# Mutating a helical minibinder against a phage head-tail connector protein

This site on a Bacillales phage head-tail connector protein poses a problem of mixed chemistry. Its mostly helical surface puts leucine, phenylalanine, alanine and cysteine close to both acidic and basic side chains, so a binder has to cover nonpolar patches without burying charges that lack a partner. Every structure and outcome below came from computation, and none was measured.

Target sequence: MLNRVLIRKPDIDNDIAEELIRTAKDRIKLRVGYYEDVFPSELESIVVEVVCAMYNRMQLNQEGVDSERVDVFSVKFIANLLDEYDEELEAFKRKVHEEELEVSGHAKLRFL

Starting 81-residue minibinder: NHVITDKELEELPQRYLNIVKNKRAFSLEDRRRYLKQIIAYLEEAAAQQGGKPSINLLNYIALFKTKLEFVEEEIEEAKQQ

Co-folded model of the target and the binder:
Amino acid sequence: MLNRVLIRKPDIDNDIAEELIRTAKDRIKLRVGYYEDVFPSELESIVVEVVCAMYNRMQLNQEGVDSERVDVFSVKFIANLLDEYDEELEAFKRKVHEEELEVSGHAKLRFL
Amino acid sequence: NHVITDKELEELPQRYLNIVKNKRAFSLEDRRRYLKQIIAYLEEAAAQQGGKPSINLLNYIALFKTKLEFVEEEIEEAKQQ
Repeated sequence: MLNRVLIRKPDIDNDIAEELIRTAKDRIKLRVGYYEDVFPSELESIVVEVVCAMYNRMQLNQEGVDSERVDVFSVKFIANLLDEYDEELEAFKRKVHEEELEVSGHAKLRFL
Repeated sequence: NHVITDKELEELPQRYLNIVKNKRAFSLEDRRRYLKQIIAYLEEAAAQQGGKPSINLLNYIALFKTKLEFVEEEIEEAKQQ
């Protein structure tokens, strides 16, 4: 995932890229309700787009704005990006829900 | 007279999505062209604000520039097939 970001944004600092990746993953996980440690590979392209958008935003904006205001815009900004993928994200949510029902149908809800 | 309101800015992403998802003959080239028009409109508004454009305006410029980057990649991939 970091390599895909570096290909598109070769000037990005690696530590910044990793933080943006973590932020994008967290927002996507909240949107789809997926909390496993391993991030789903089928959503990686969406993470890459969100990270690139966040980086473009950082480069256009100047430092010195209240960090609390920046965080609010980041959430709304990410939400606007994810709206384009709403059908794909909703399909992923249904797939995860169906897998949970199959586990429950075998009278097991979790690992031992 | 290139004054853009926050309401206009907030409506642009949904307007873009409505056109892209609902137009039967809206090709990747049509999408590229539309995104360039949106970006040019927003950048002209930013230039007319003097000093520094609002953060809200810059956020939407970044949003649409990113969409354009990914559309241009998709077009380039299609040409190699």

In the starting model, binder helix 3 supplied most of the interface. Its I55 lay against target F73, L58 and I61 against target L60, and A62 and L63 around target F77, while N59 hydrogen-bonded to target R57 and N61. Further along, T66 and F70 covered the area around target C52, and K67, E69 and E73 paired with target E84, K9 and R8, respectively. From the other helices, E10 paired with target K76, R31 paired with target E84, and L17 rested on target D83 and E84.

## Candidate 1: K67→I and F70→N

The predicted change in binding for this pair was a decrease. On helix 3, K67 had formed a salt bridge with target E84, and F70 had covered target R8, V48, E49 and C52. The variant could not be placed confidently. Isoleucine has no charge and asparagine has no broad nonpolar face, so either mutation could have been responsible. The starting design remained the running best.

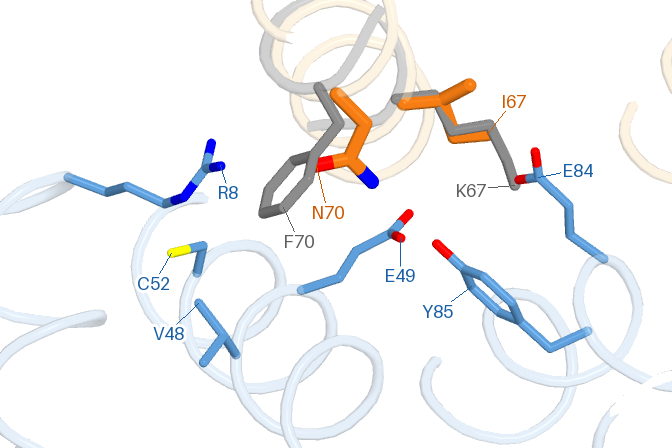
F70→N and K67→I laid onto the earlier pose, with old side chains gray, new ones orange, and target residues including R8, E49, C52 and E84 blue. These views use one predicted model apiece and draw its polar contacts as dashes; only those that persist from model to model count as bonds in the text.

## Candidate 2: N59→D

With N59→D in place, the binder was predicted to outperform the running best. This helix 3 position traded hydrogen bonds to target R57 and N61 for a salt bridge with R57, still lying against that arginine and now also against target F77. Binder L63 gained contact with target L81. Aspartate is nearly the same shape as asparagine, so the likely benefit was a complementary charge without extra bulk. The mutation was kept.

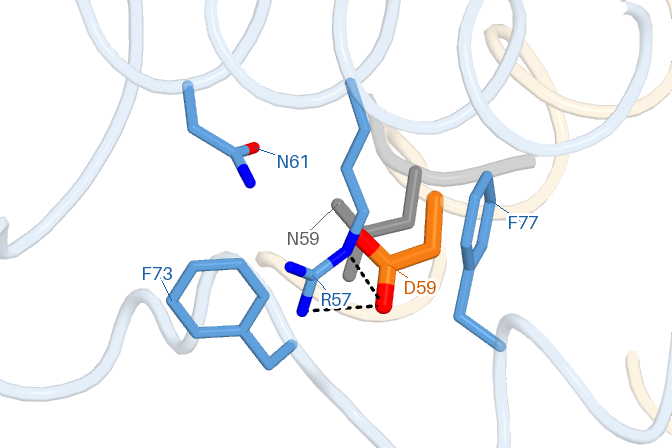
N59→D with target R57, N61, F73 and F77.

## Candidate 3: D59→F

Taken on its own, D59→F appeared to disfavor predicted binding strongly. No reliable pose emerged, but phenylalanine cannot replace the salt bridge to target R57, and its ring may have been hard to fit beside target F77. D59 stayed.

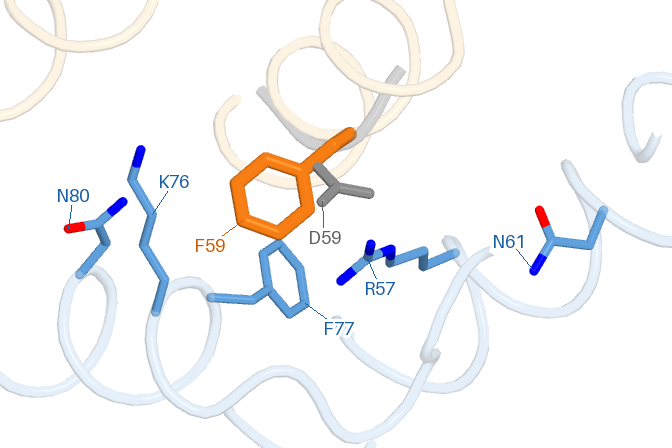
D59→F with target R57, N61, K76, F77 and N80.

## Candidate 4: R32→F, I38→F and A47→R

For these three helix 2 mutations, computed binding to the target was higher. None of the positions touched the target consistently, before or after. Elsewhere, binder P13 settled against target N80, and binder K67 gained a salt bridge with target E49. An indirect effect on the helical bundle is possible, but the contacts did not reveal which mutation mattered or why. All three were carried forward.

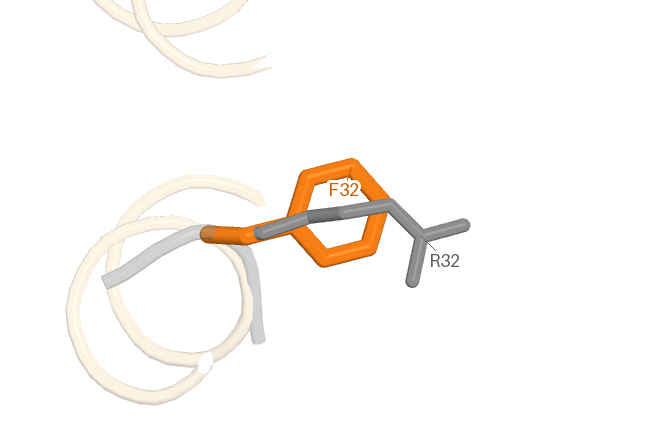
R32→F, with no target residue close enough to be drawn.

## Candidate 5: D59→F on the updated binder

Our calculations indicated that D59→F strongly disfavored complex formation in this background too. This time there was a pose to inspect, in which F59 lay against target A53, R57, F77 and L81 but the salt bridge to R57 was gone. Binder K21 gained a salt bridge with target E87, while binder P13, L17 and R31 lost their contacts with target N80, D83 and E84, respectively. The new nonpolar contact apparently could not repay the lost charge pair and the wider rearrangement. The mutation was dropped.

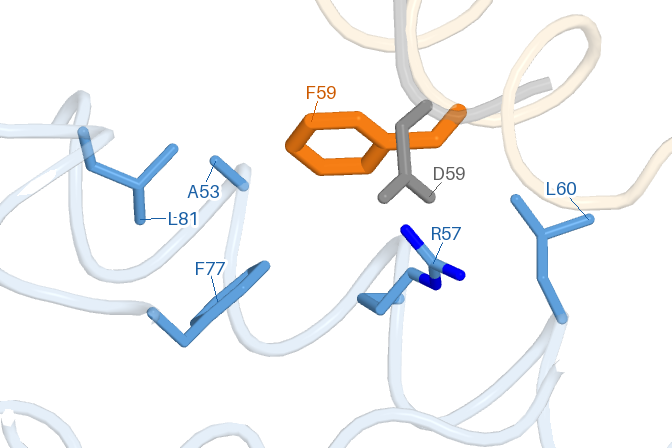
D59→F, with the old binder laid onto the new pose, near target A53, R57, F77 and L81.

## Candidate 6: T66→E

The T66→E variant's predicted binding was far weaker than that of the running best. In the middle of helix 3, T66 had fitted against target C52 and A53 and hydrogen-bonded to target N56. The variant gave no trustworthy pose. Glutamate was probably too long for this snug spot, and it would bring negative charge near target E49. T66 was retained.

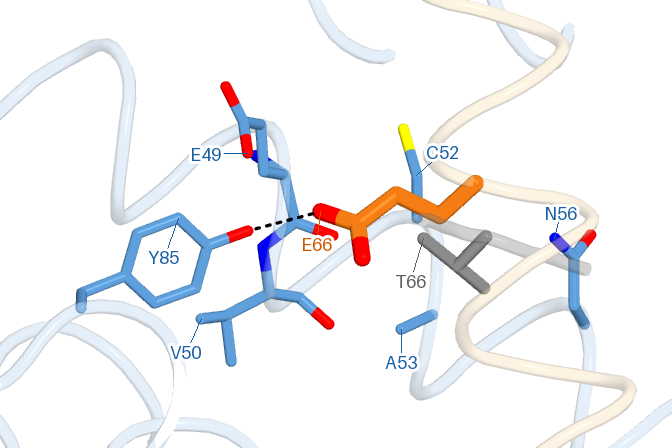
T66→E with target residues including E49, C52, A53 and N56.

## Candidate 7: K23→R and Y34→I

The modelled change in binding here was an increase. Neither position 23, in a loop, nor position 34, on helix 2, held a steady target contact in either design. Binder L58 gained packing against target R57 and L60. Meanwhile, D59 stopped packing against target R57 but kept the salt bridge, A62 left target F77, and K67 lost its pairing with target E49. These mixed shifts did not explain the gain. Both mutations joined the running best.

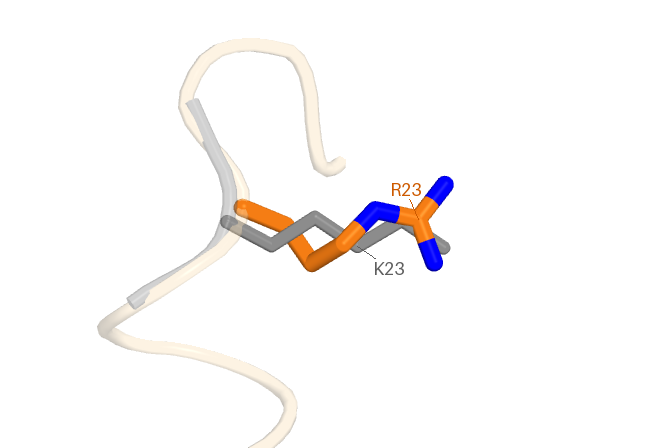
K23→R, with no target residue near enough to show.

## Candidate 8: E69→K

With E69→K in place, the binder was predicted to underperform the running best by a wide margin. On helix 3, E69 had made a salt bridge with target K9 and a hydrogen bond with target N56. No dependable pose was found, but the reversal would put one lysine opposite another, plausibly turning attraction into repulsion. E69 stayed.

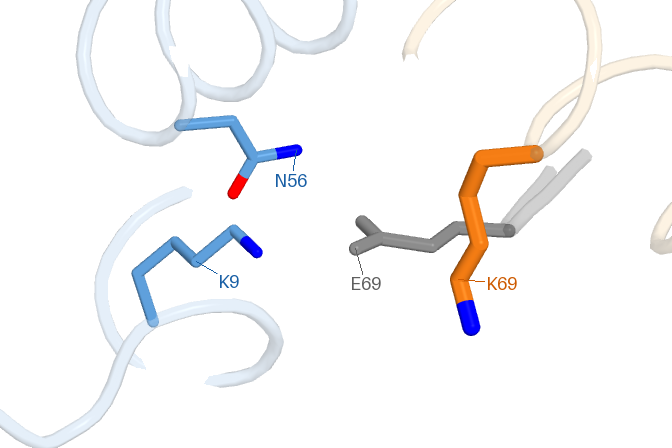
E69→K with target K9 and N56.

## Candidate 9: L17→A and F70→V

Taken together, these mutations appeared to disfavor binding in the model. On helix 1, L17 had rested on target D83 and E84, whereas alanine made no lasting contact. On helix 3, V70 reached only target E49, giving up the ring's contacts with target R8, V48 and C52. Binder L63 also lost target N80. Both smaller side chains covered less surface, a likely cause, though their effects could not be separated. Neither was kept.

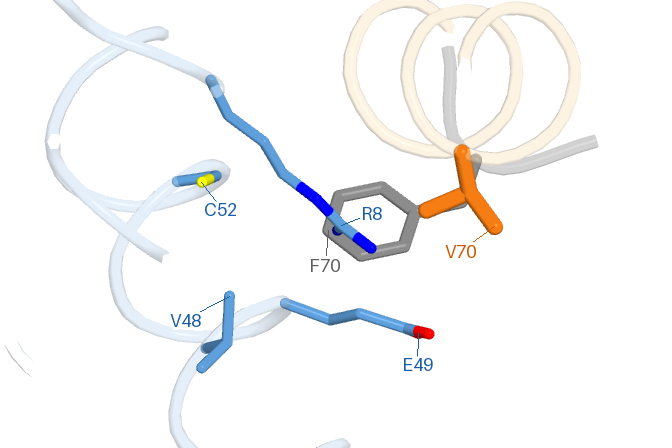
F70→V with target R8, V48, E49 and C52.

## Candidate 10: L17→F

For L17→F, predicted binding was much lower. The ring touched target D83 and E84, as leucine had. Elsewhere, the shifts of candidate 7 were reversed: binder D59, A62 and K67 regained their contacts, and L58 lost target R57 and L60. Extra bulk on helix 1 may have changed how helix 3 sat, although the local contacts alone did not explain so large a drop. L17 remained.

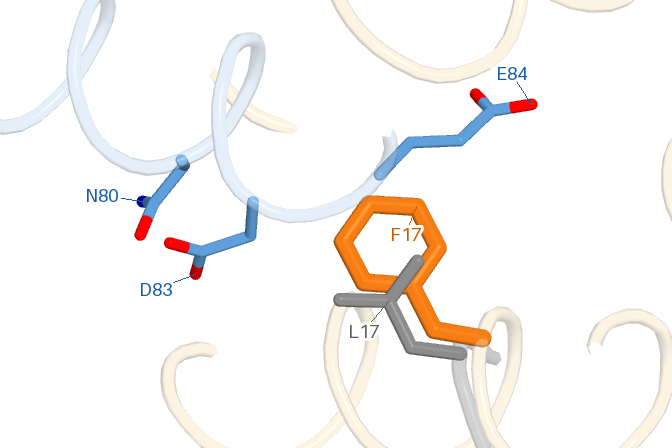
L17→F with target N80, D83 and E84.

## Candidate 11: K21→R, I55→P and D59→E

Our calculations indicated that this trio disfavored complex formation. On helix 1, K21 had touched target E84 and hydrogen-bonded to its backbone, while arginine bonded to the backbone of target D83 instead. On helix 3, I55's backbone hydrogen bond to target R57 disappeared with proline. E59 preserved the salt bridge to target R57 and the contact with target F77, adding packing against R57 and a hydrogen bond to target S74. Binder L58 lost target R57.

Proline's backbone restrictions or glutamate's extra length might have unsettled this end of the helix, but no mutation could be singled out. All three were discarded.

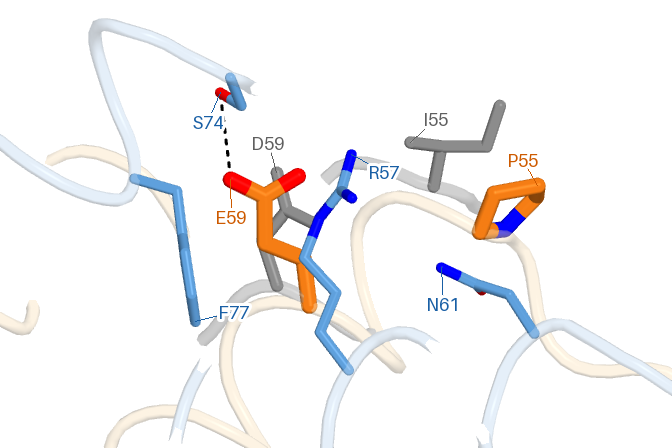
D59→E and I55→P with target R57, N61, S74 and F77.

## Candidate 12: P13→A

The computed effect of P13→A was an increase in binding. Proline had touched target N80, and alanine made no steady contact. However, binder Q14 gained a hydrogen bond to target N80, L17 moved from target E84 to N80, and R23 formed a salt bridge with target E84. Alanine generally suits a helix better than proline does, so it may have let helix 1 present its other side chains more favorably. It was carried forward.

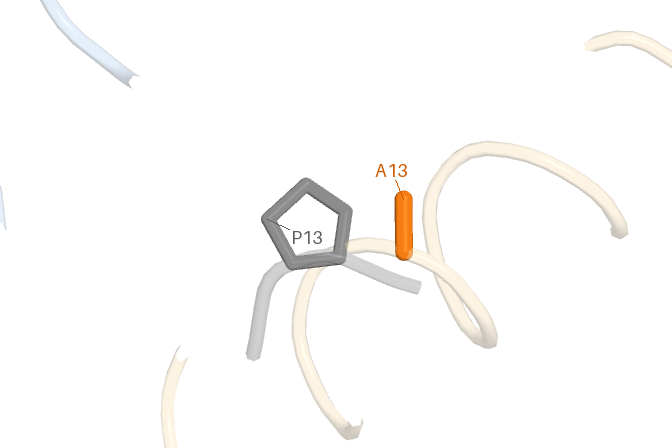
P13→A, with the old binder laid onto the new pose and no target residue close enough to be drawn.

## Candidate 13: K67→T

With K67→T in place, the binder fell far short of the running best in predicted binding. In the running best's model, this helix 3 lysine bridged target E49 and E84 and hydrogen-bonded to the backbone of target L81. Threonine only touched and hydrogen-bonded to E84. Binder R23 switched from target E84 to E88, and L58 lost target R57 and L60, although L17 and D59 regained packing against target E84 and R57, respectively. A short, neutral side chain presumably could not serve both acids as lysine had. K67 stayed.

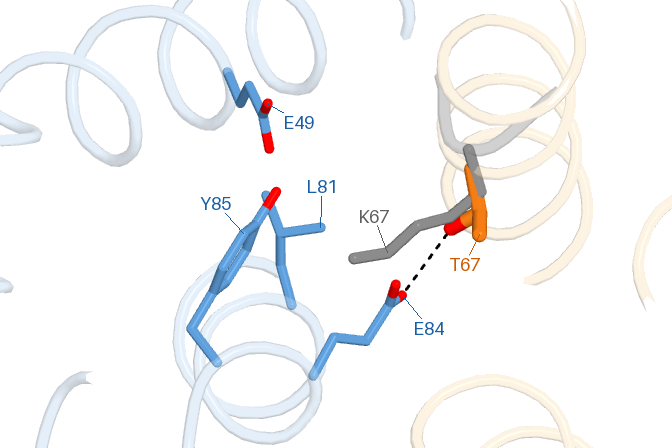
K67→T with target E49, L81, E84 and Y85.

## Candidate 14: L58→F

The L58→F variant was expected to bind far more weakly than the running best. Early in helix 3, leucine had lain against target R57 and L60, whereas phenylalanine met target V65 instead. Both residues are hydrophobic, so the likely problem was shape, with the larger, flat ring unable to take leucine's place. The mutation was not kept.

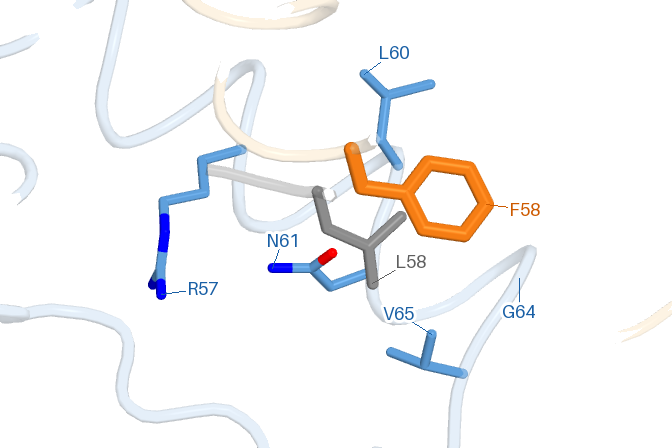
L58→F with target residues including R57, L60 and V65.

## Candidate 15: Q14→W

For Q14→W, the predicted change in binding was an increase. This helix 1 position gave up its hydrogen bond to target N80, and tryptophan only grazed target D83. That hydrogen bond was apparently dispensable, but the contacts did not explain the improvement. W14 entered the running best.

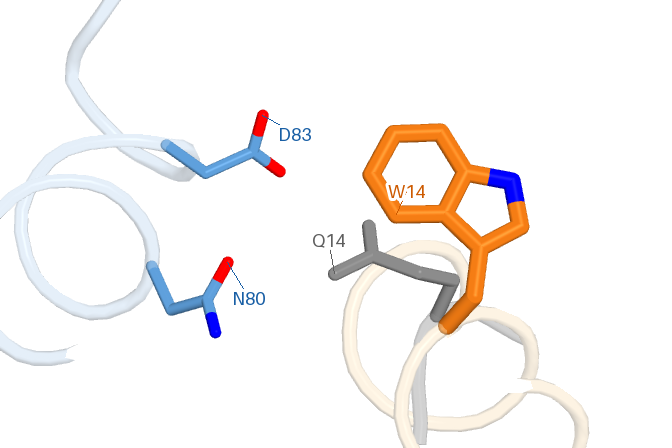
Q14→W with target N80 and D83.

## Candidate 16: L17→M, I55→L and L63→F

With these three mutations in place, the binder was predicted to underperform the running best severely. Beforehand, L17 on helix 1 had touched target N80, while on helix 3, I55 had brushed target R57 and L63 had nestled against target N80 and L81. The variant's placement was uncertain. Crowding by F63 is plausible, but the other two mutations could also have contributed. None was carried forward.

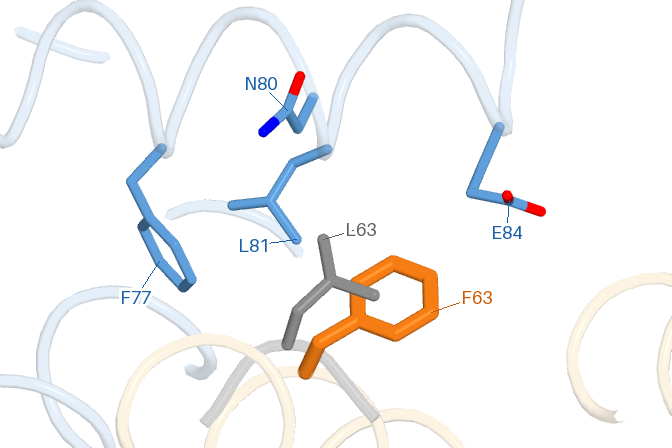
L63→F with target F77, N80, L81 and E84.

## The final design and what this target wants

Candidate 15 was the overall best, with a confidently modelled interface and far better predicted binding than the start. It carried P13→A, Q14→W, K23→R, R32→F, Y34→I, I38→F, A47→R and N59→D.

Final sequence: NHVITDKELEELAWRYLNIVKNRRAFSLEDRFRILKQFIAYLEEAARQQGGKPSINLLDYIALFKTKLEFVEEEIEEAKQQ

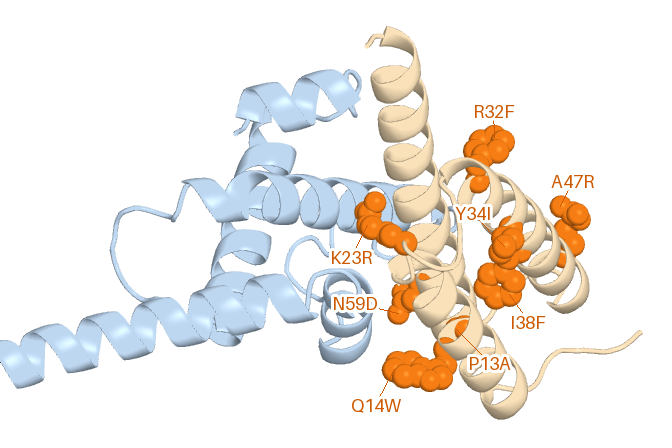
The whole final complex, with the target pale blue, the binder pale orange, and side chains that differ from the start as orange spheres.

The predictions favored an interface carried by helix 3, with charges matched to the target's. That meant a short acid at binder position 59 for target R57, a long cation at 67 for target E49 and E84, and an acid at 69 for target K9. Binder E73 and E10 also paired with target R8 and K76, though neither was varied.

Between those charges, the models favored side chains of fitting size: leucine at 58 against target R57 and L60, and a small, hydrogen-bonding threonine at 66 against target C52, A53 and N56. Keeping the binder's aromatic F70 and aliphatic L63 also looked preferable, although both were changed only alongside other positions. On helix 1, the predictions preferred alanine to proline at 13, tryptophan to glutamine at 14, and leucine to phenylalanine at 17. Several gains came from positions with little or no target contact, so such positions deserve exploring.

What the predictions argued against was removing or reversing the paired charges at 59, 67 and 69, putting a long acid at 66, or adding aromatic bulk at 17, 58 or 59.